User: The target is DNA-directed RNA polymerase subunit Rpo11 from Thermoplasma acidophilum.

Target sequence: MQRERTAESSLRVISKEKNSITVEMINYDNTLLRTLVEEILKDDQVDEARYYIKHPVIDNPQIYVRVKSGKPQSAIKRAVRKLSKLYEDLGTQFQKEFQRYESDHMIKAVE

Starting binder: SMSKKEIQEQIAEKIREIGESKDEKEVDRLGAEIFDLMRELGGYSEQQIQLFVLRLILPKFLQ

Here is the predicted structure of the unmutated complex.
């Protein structure tokens, strides 16, 4: 099932308090969002982080983050940066490995 | 088709435009355009592209 991800993916701030924030993640990949929450929880400043969907069929997922100090949105931003860098490293690693594999098997000359 | 260099240059321009924008709707549109360009560039999963775009737009939506 293919959806128009780029045109409809967006963020909505549901609530924002001194130490917590809730953000609706419209048309984002659920696996990515669960991984993001796990990364947020690794932050020492984070008291609680949750991924939840009130009604999975009709509602978008939400992420709730509460911090001990500082801004909860900063914790989200740090986690996204860490995951983004990790995913890029893995993608680059696989791409280089496939290129090396094809070269080692001498299937076709690289043009 | 469009060269890799041309795609990268368009992405770079749009990143700059996001940084200068004060309009959330404009930022959202630019993010979607970057997503499509990165998909065309190839070599990234959907999750990698979503994270890259989030990294760009979060500062504009989450202040």
């Amino acid at each position: 099932m293919q959806r128009e991800r780029t045109a409809e993916s967006s963020l909505r701030v549901i609530s924002k308090e001194k130490n917590s924030i809730t953000v609706e993640m419209i048309n984002y990949d659920n696996t990515l969002l669960r991984t993001l929450v796990e990364e947020i929880l690794k932050d020492d400043q984070v008291d609680e982080a949750r991924y939840y969907i009130k009604h999975p069929v009709i509602d978008n997922p939400q992420i709730y983050v509460r911090v001990k100090s500082g801004k909860p949105q900063s914790a989200i931003k740090r986690a996204v940066r860490k995951l983004s860098k990790l995913y890029e490293d893995l993608g680059t690693q696989f791409q280089k490995e496939f290129q090396r594999y094809e070269s080692d098997h001498m299937i076709k000359a690289v043009e | 088709s469009m060269s890799k260099k041309e795609i990268q240059e368009q992405i770079a321009e749009k990143i700059r435009e996001i940084g200068e924008s004060k309009d959330e709707k404009e930022v959202d549109r630019l993010g979607a355009e970057i997503f499509d360009l990165m998909r065309e560039l190839g070599g990234y999963s959907e999750q990698q592209i979503q994270l890259f775009v989030l990294r760009l737009i979060l500062p504009k939506f989450l202040q």

Advisor: All structures and effects of changes here are computed predictions, not measurements.

User: The first step makes L51I and R55K in binder helix 3. What happens?

Advisor: The starting binder cannot be placed reliably, so the old contacts are unknown. The pair is predicted to strengthen binding and gives the working design. I51 nestles among target L32, V80, L83, S84 and Y87, while K55 grazes V80 and S84. Branched isoleucine may suit this largely hydrophobic patch, though the step doesn't separate the changes.

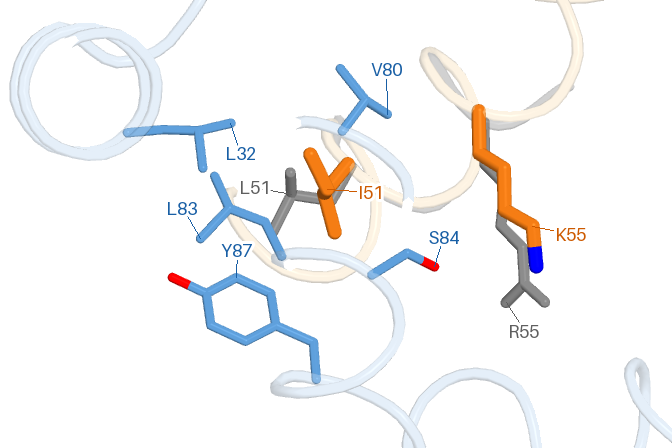
L51I and R55K near target L32, V80 and Y87, with the old binder overlaid on the new pose, old side chains gray, new ones orange and target residues blue. Here and below, any dashes link polar atoms that lie close in one sampled model; only those that persist from model to model count as bonds in the text.

User: What about R16F in helix 1?

Advisor: R16 has no consistent target contact. The variant is expected to be a weaker binder and is dropped. Its placement becomes uncertain, and the contacts don't explain why.

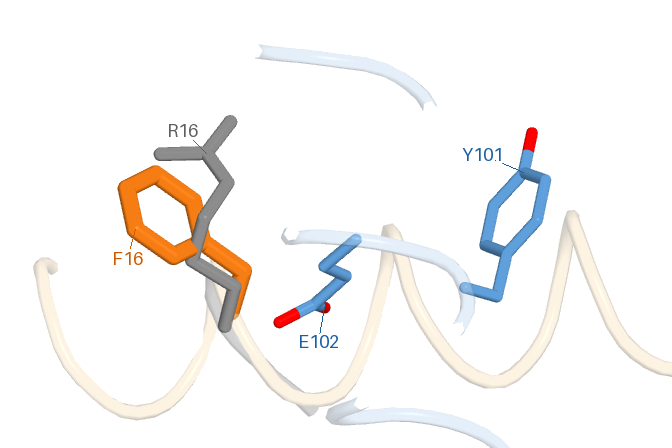
R16F, shown with target Y101 and E102.

User: And F35K in helix 2, with Q47M and F52Y in helix 3?

Advisor: F35 has no regular partner, Q47 hydrogen-bonds to target D29, and F52 rests on target F94. The combination is predicted to be beneficial and is kept. M47 lies against target T31, L32, T35 and Y87, while K35 just reaches S9 and Y52 brushes S84. Binder Q50 loses its contacts with target N27, Y28 and D29. Methionine's nonpolar packing may outweigh the lost hydrogen bonds, but its share is uncertain.

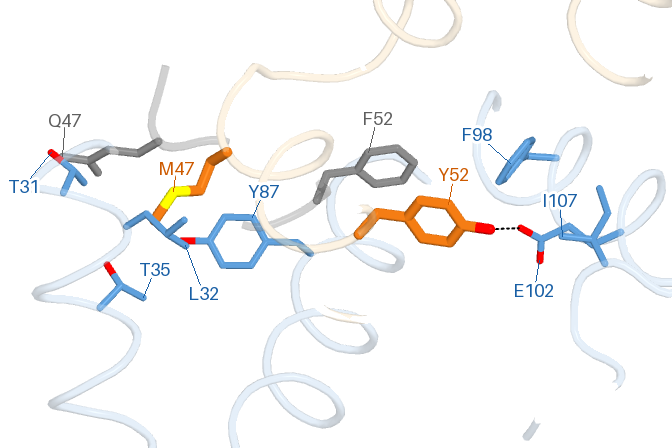
Q47M and F52Y, shown with target T31, L32, T35 and Y87.

User: What does L58A do in helix 3?

Advisor: L58 sits against target I76, K77 and V80. Alanine is predicted to stabilize the complex greatly and joins the working design. A58 only skims target L11, but binder D28, D36 and L62 gain contacts with target E8, T6 and L11, respectively. Some packing on target T35 and Q73 goes. Less bulk probably lets the binder settle better.

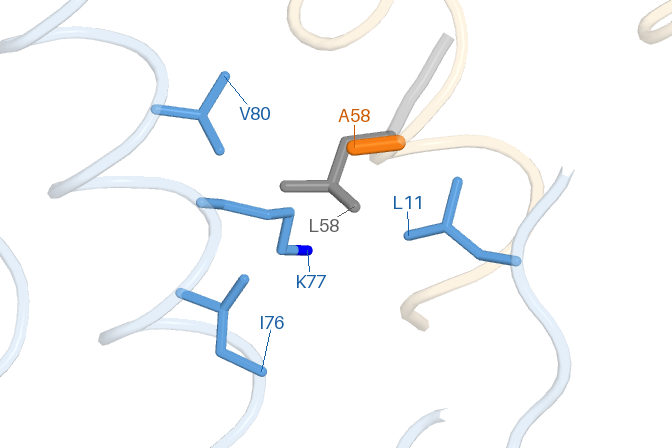
L58A beside target L11, I76, K77 and V80.

User: How about I57Q next door?

Advisor: I57 touches target L11. The change is predicted to be neutral, so isoleucine stays. Q57 hydrogen-bonds to target Y28 and the S9 backbone, while binder E46 approaches the like-charged target D29. The polar gains may merely offset repulsion and lost packing.

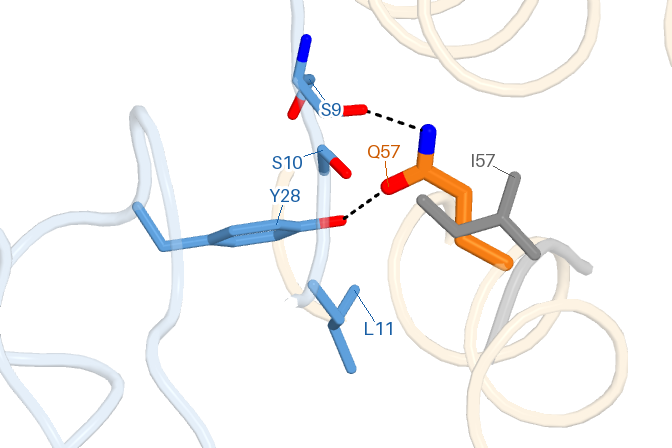
I57Q with target S9, S10, L11 and Y28.

User: What if helix 3 takes I51H, Y52T and I57Y?

Advisor: I51 occupies the target patch around L32 and Y87, Y52 grazes S84, and I57 meets L11. This set is predicted to weaken binding and is discarded. In a shifted pose, H51 keeps that patch and bonds to the target V80 backbone, T52 reaches target L90 and F98, and Y57 covers target S10 and L11. Burying polar histidine could be costly, though any of the changes may be responsible.

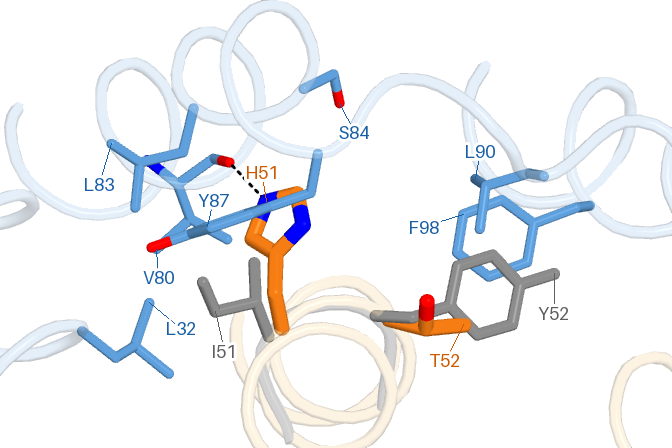
I51H and Y52T with target L32, V80, Y87, L90 and F98, the old binder overlaid on the new pose.

User: And Q63P at the binder's tail?

Advisor: Q63 hydrogen-bonds through its backbone to target Q73. Predicted binding is about the same, and Q63 remains. Proline preserves that bond, which suggests the side chain matters little. Helix 1 gains packing on target F94 and E102, while helix 2 loses contacts with target T6 and E8.

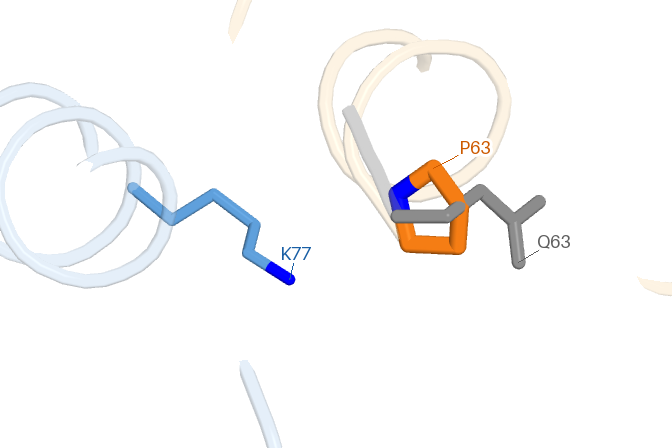
Q63P near target K77, the old binder overlaid on the new pose.

User: What does K55R do?

Advisor: Binder K55 now lies across target V80, R81 and S84. Restoring arginine is predicted to destabilize the complex severely, so lysine stays. No reliable pose emerges. The broader guanidinium group may fit poorly beside target R81.

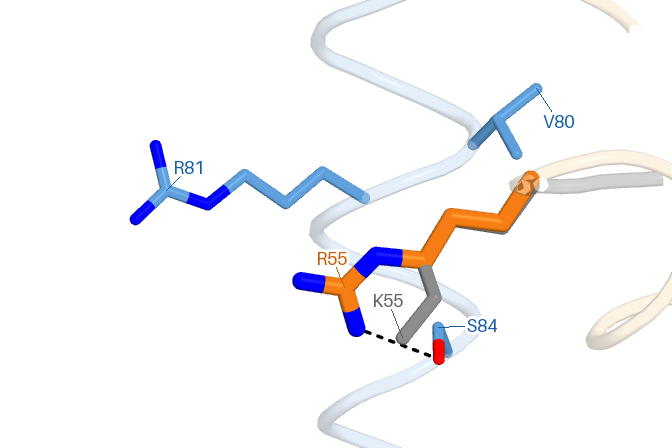
K55R with target V80, R81 and S84.

User: How do D36N in helix 2 and L62Q and Q63N in the tail fare?

Advisor: D36 hydrogen-bonds to target T6. L62 tucks against target L11, V23, I76 and K77, and the tail backbone bonds to K77 and Q73. The result is expected to be a much weaker binder and is set aside. Its pose is uncertain. Losing leucine's hydrophobic anchor is a plausible cause, but it isn't tested alone.

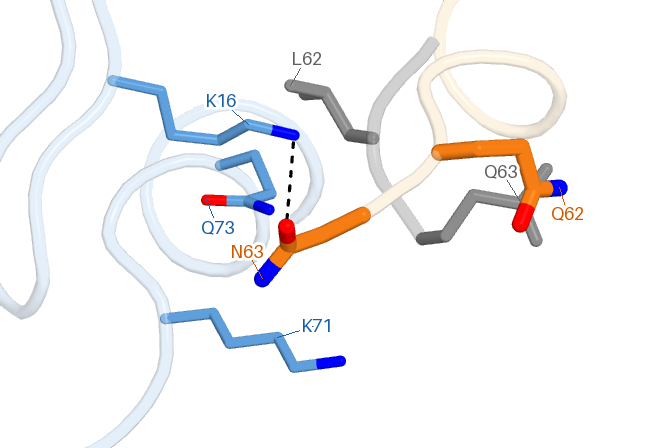
L62Q and Q63N with target K16, K71 and Q73, the old binder overlaid on the new pose.

User: What about D36Q with Q48I?

Advisor: D36 bonds to target T6, and Q48, in helix 3, touches target Y87 and bonds to its backbone. The pair is predicted to be deleterious and isn't kept. Q36 scarcely reaches target R5, and I48 retains only the packing on Y87. The lost hydrogen bonds may cost more than new ones elsewhere repay.

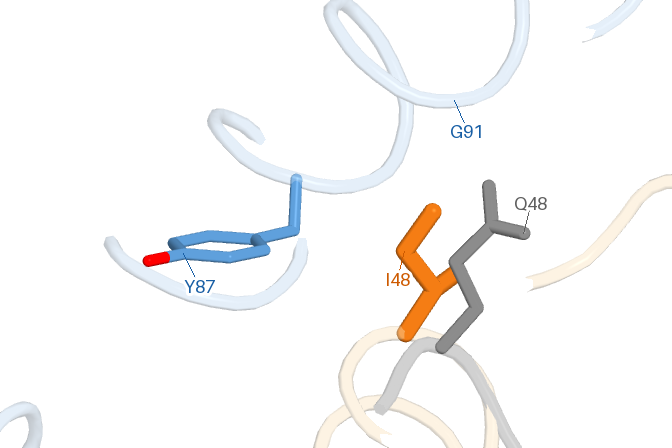
Q48I beside target Y87 and G91.

User: And K55Y, L62W and Q63S together?

Advisor: K55 spans target V80, R81 and S84, L62 fills the target site around V23 and I76, and Q63 bonds to target Q73. These changes are predicted to weaken binding sharply and are dropped. Y55 bonds to target R81 but leaves V80, W62 adds target V13 and Q73, and S63 adds a backbone bond to target K16. Helix 2 loses contacts with target T6, E8 and S9, perhaps because the large rings disturb the binder's seating.

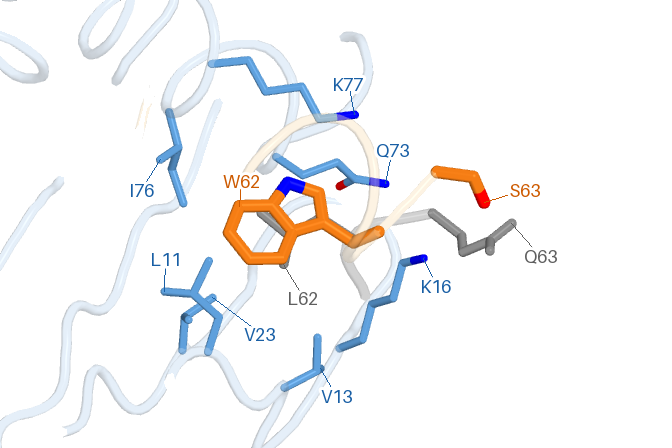
L62W and Q63S among target L11, V13, K16, V23, Q73 and I76.

User: What happens with F61H, at the end of helix 3?

Advisor: F61 leans on target L11. With histidine, the design is expected to be a much stronger binder, and it becomes the working design. H61 still touches L11 and adds hydrogen bonds to its backbone and to target S10. A polar ring likely suits this strand by combining packing with bonding.

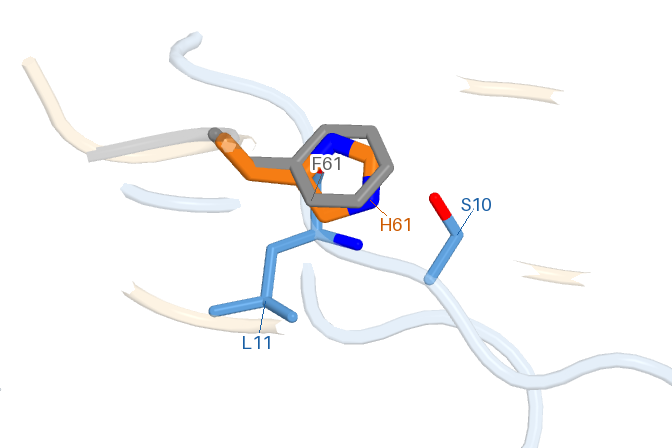
F61H beside target S10 and L11.

User: How about D28L and A32H in helix 2?

Advisor: D28 hydrogen-bonds to target S10, and A32 rests on target T6 and E8. The pair is predicted to be strongly deleterious, so neither carries forward. The pose shifts: L28 touches S10 without bonding, H32 bonds to the target backbone at A7 and S9, and binder K35 loses its S9 bond. Leucine may be a poor match for this polar stretch.

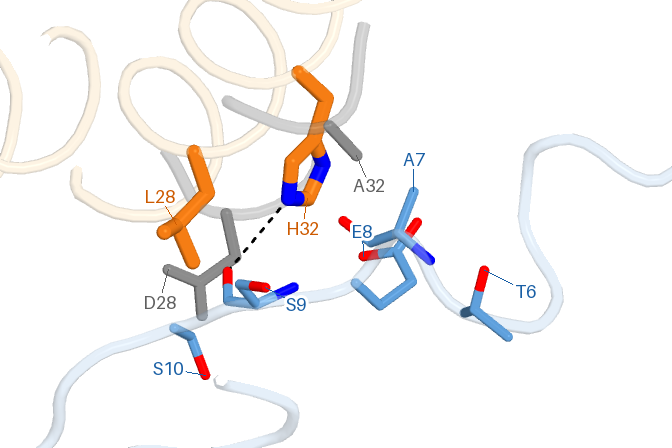
A32H and D28L along target T6 through S10.

User: And A32H with K55D?

Advisor: A32 meets target T6 and E8, and K55 meets target V80, R81 and S84. Together the changes are predicted to be neutral, leaving the working design as it is. H32 bonds to the target T6 backbone, and D55 keeps the packing and forms a salt bridge with R81. Binder H61 loses its bond to target S10, possibly cancelling the gains. Since H32 is tolerated here, D28L is the likelier culprit in the previous step.

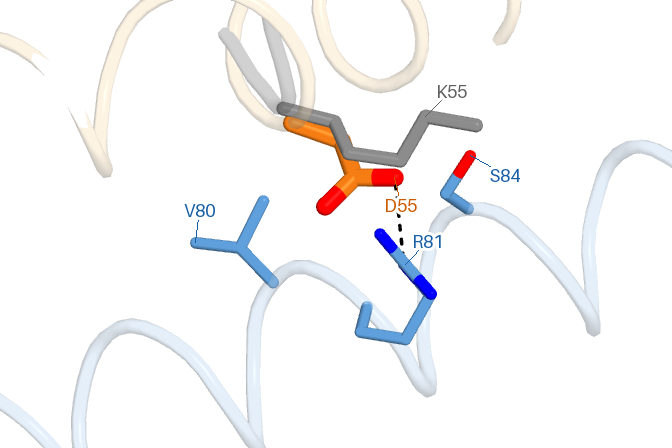
K55D with target V80, R81 and S84.

User: What does Y52K do?

Advisor: Y52 only brushes target S84. Lysine is predicted to neither strengthen nor weaken binding appreciably, and isn't adopted. K52 makes the same glancing contact, which suggests a peripheral position.

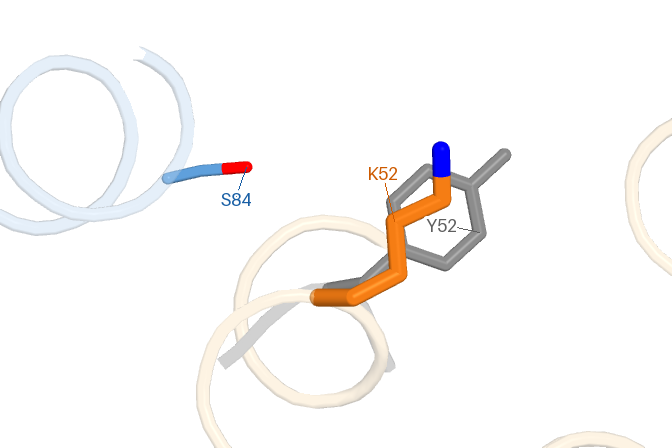
Y52K beside target S84.

User: Which design comes out best, and what does this target want?

Advisor: The best carries F35K, Q47M, L51I, F52Y, R55K, L58A and F61H. It has a confidently modelled interface and is expected to be a far stronger binder than the start.

Final binder: SMSKKEIQEQIAEKIREIGESKDEKEVDRLGAEIKDLMRELGGYSEMQIQIYVLKLIAPKHLQ

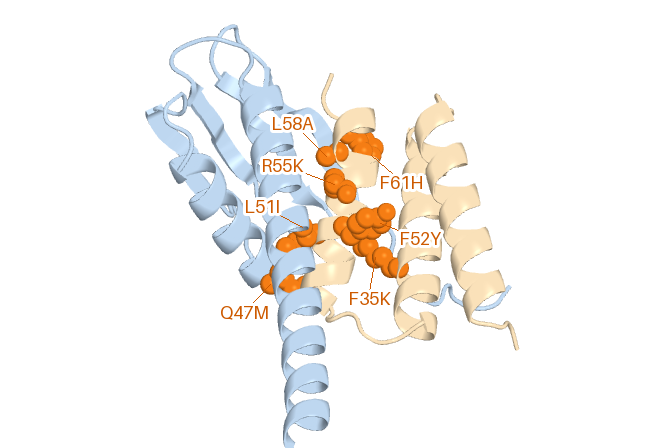
The final complex, with the target pale blue, the binder pale orange and side chains that differ from the start as orange spheres.

The predictions favor aliphatic or similarly nonpolar side chains at the binder's core contacts: M47 and I51 against target L32 and Y87, L54 against target L11, Y28 and V80, and L62 against target L11, V23 and I76. The clearest single gains come from a small residue at binder position 58 and a hydrogen-bonding ring at 61.

Around that core, they favor polar partners: binder D28, K35 and D36 for target S10, S9 and T6, respectively, and binder Q48 for the target Y87 backbone, although the evidence for these comes from combined changes. They disfavor arginine at binder position 55 and phenylalanine at 16. Less certainly, they argue against polar residues at 51 or 62, large rings at 55 or 62, and nonpolar replacements at 28 or 48.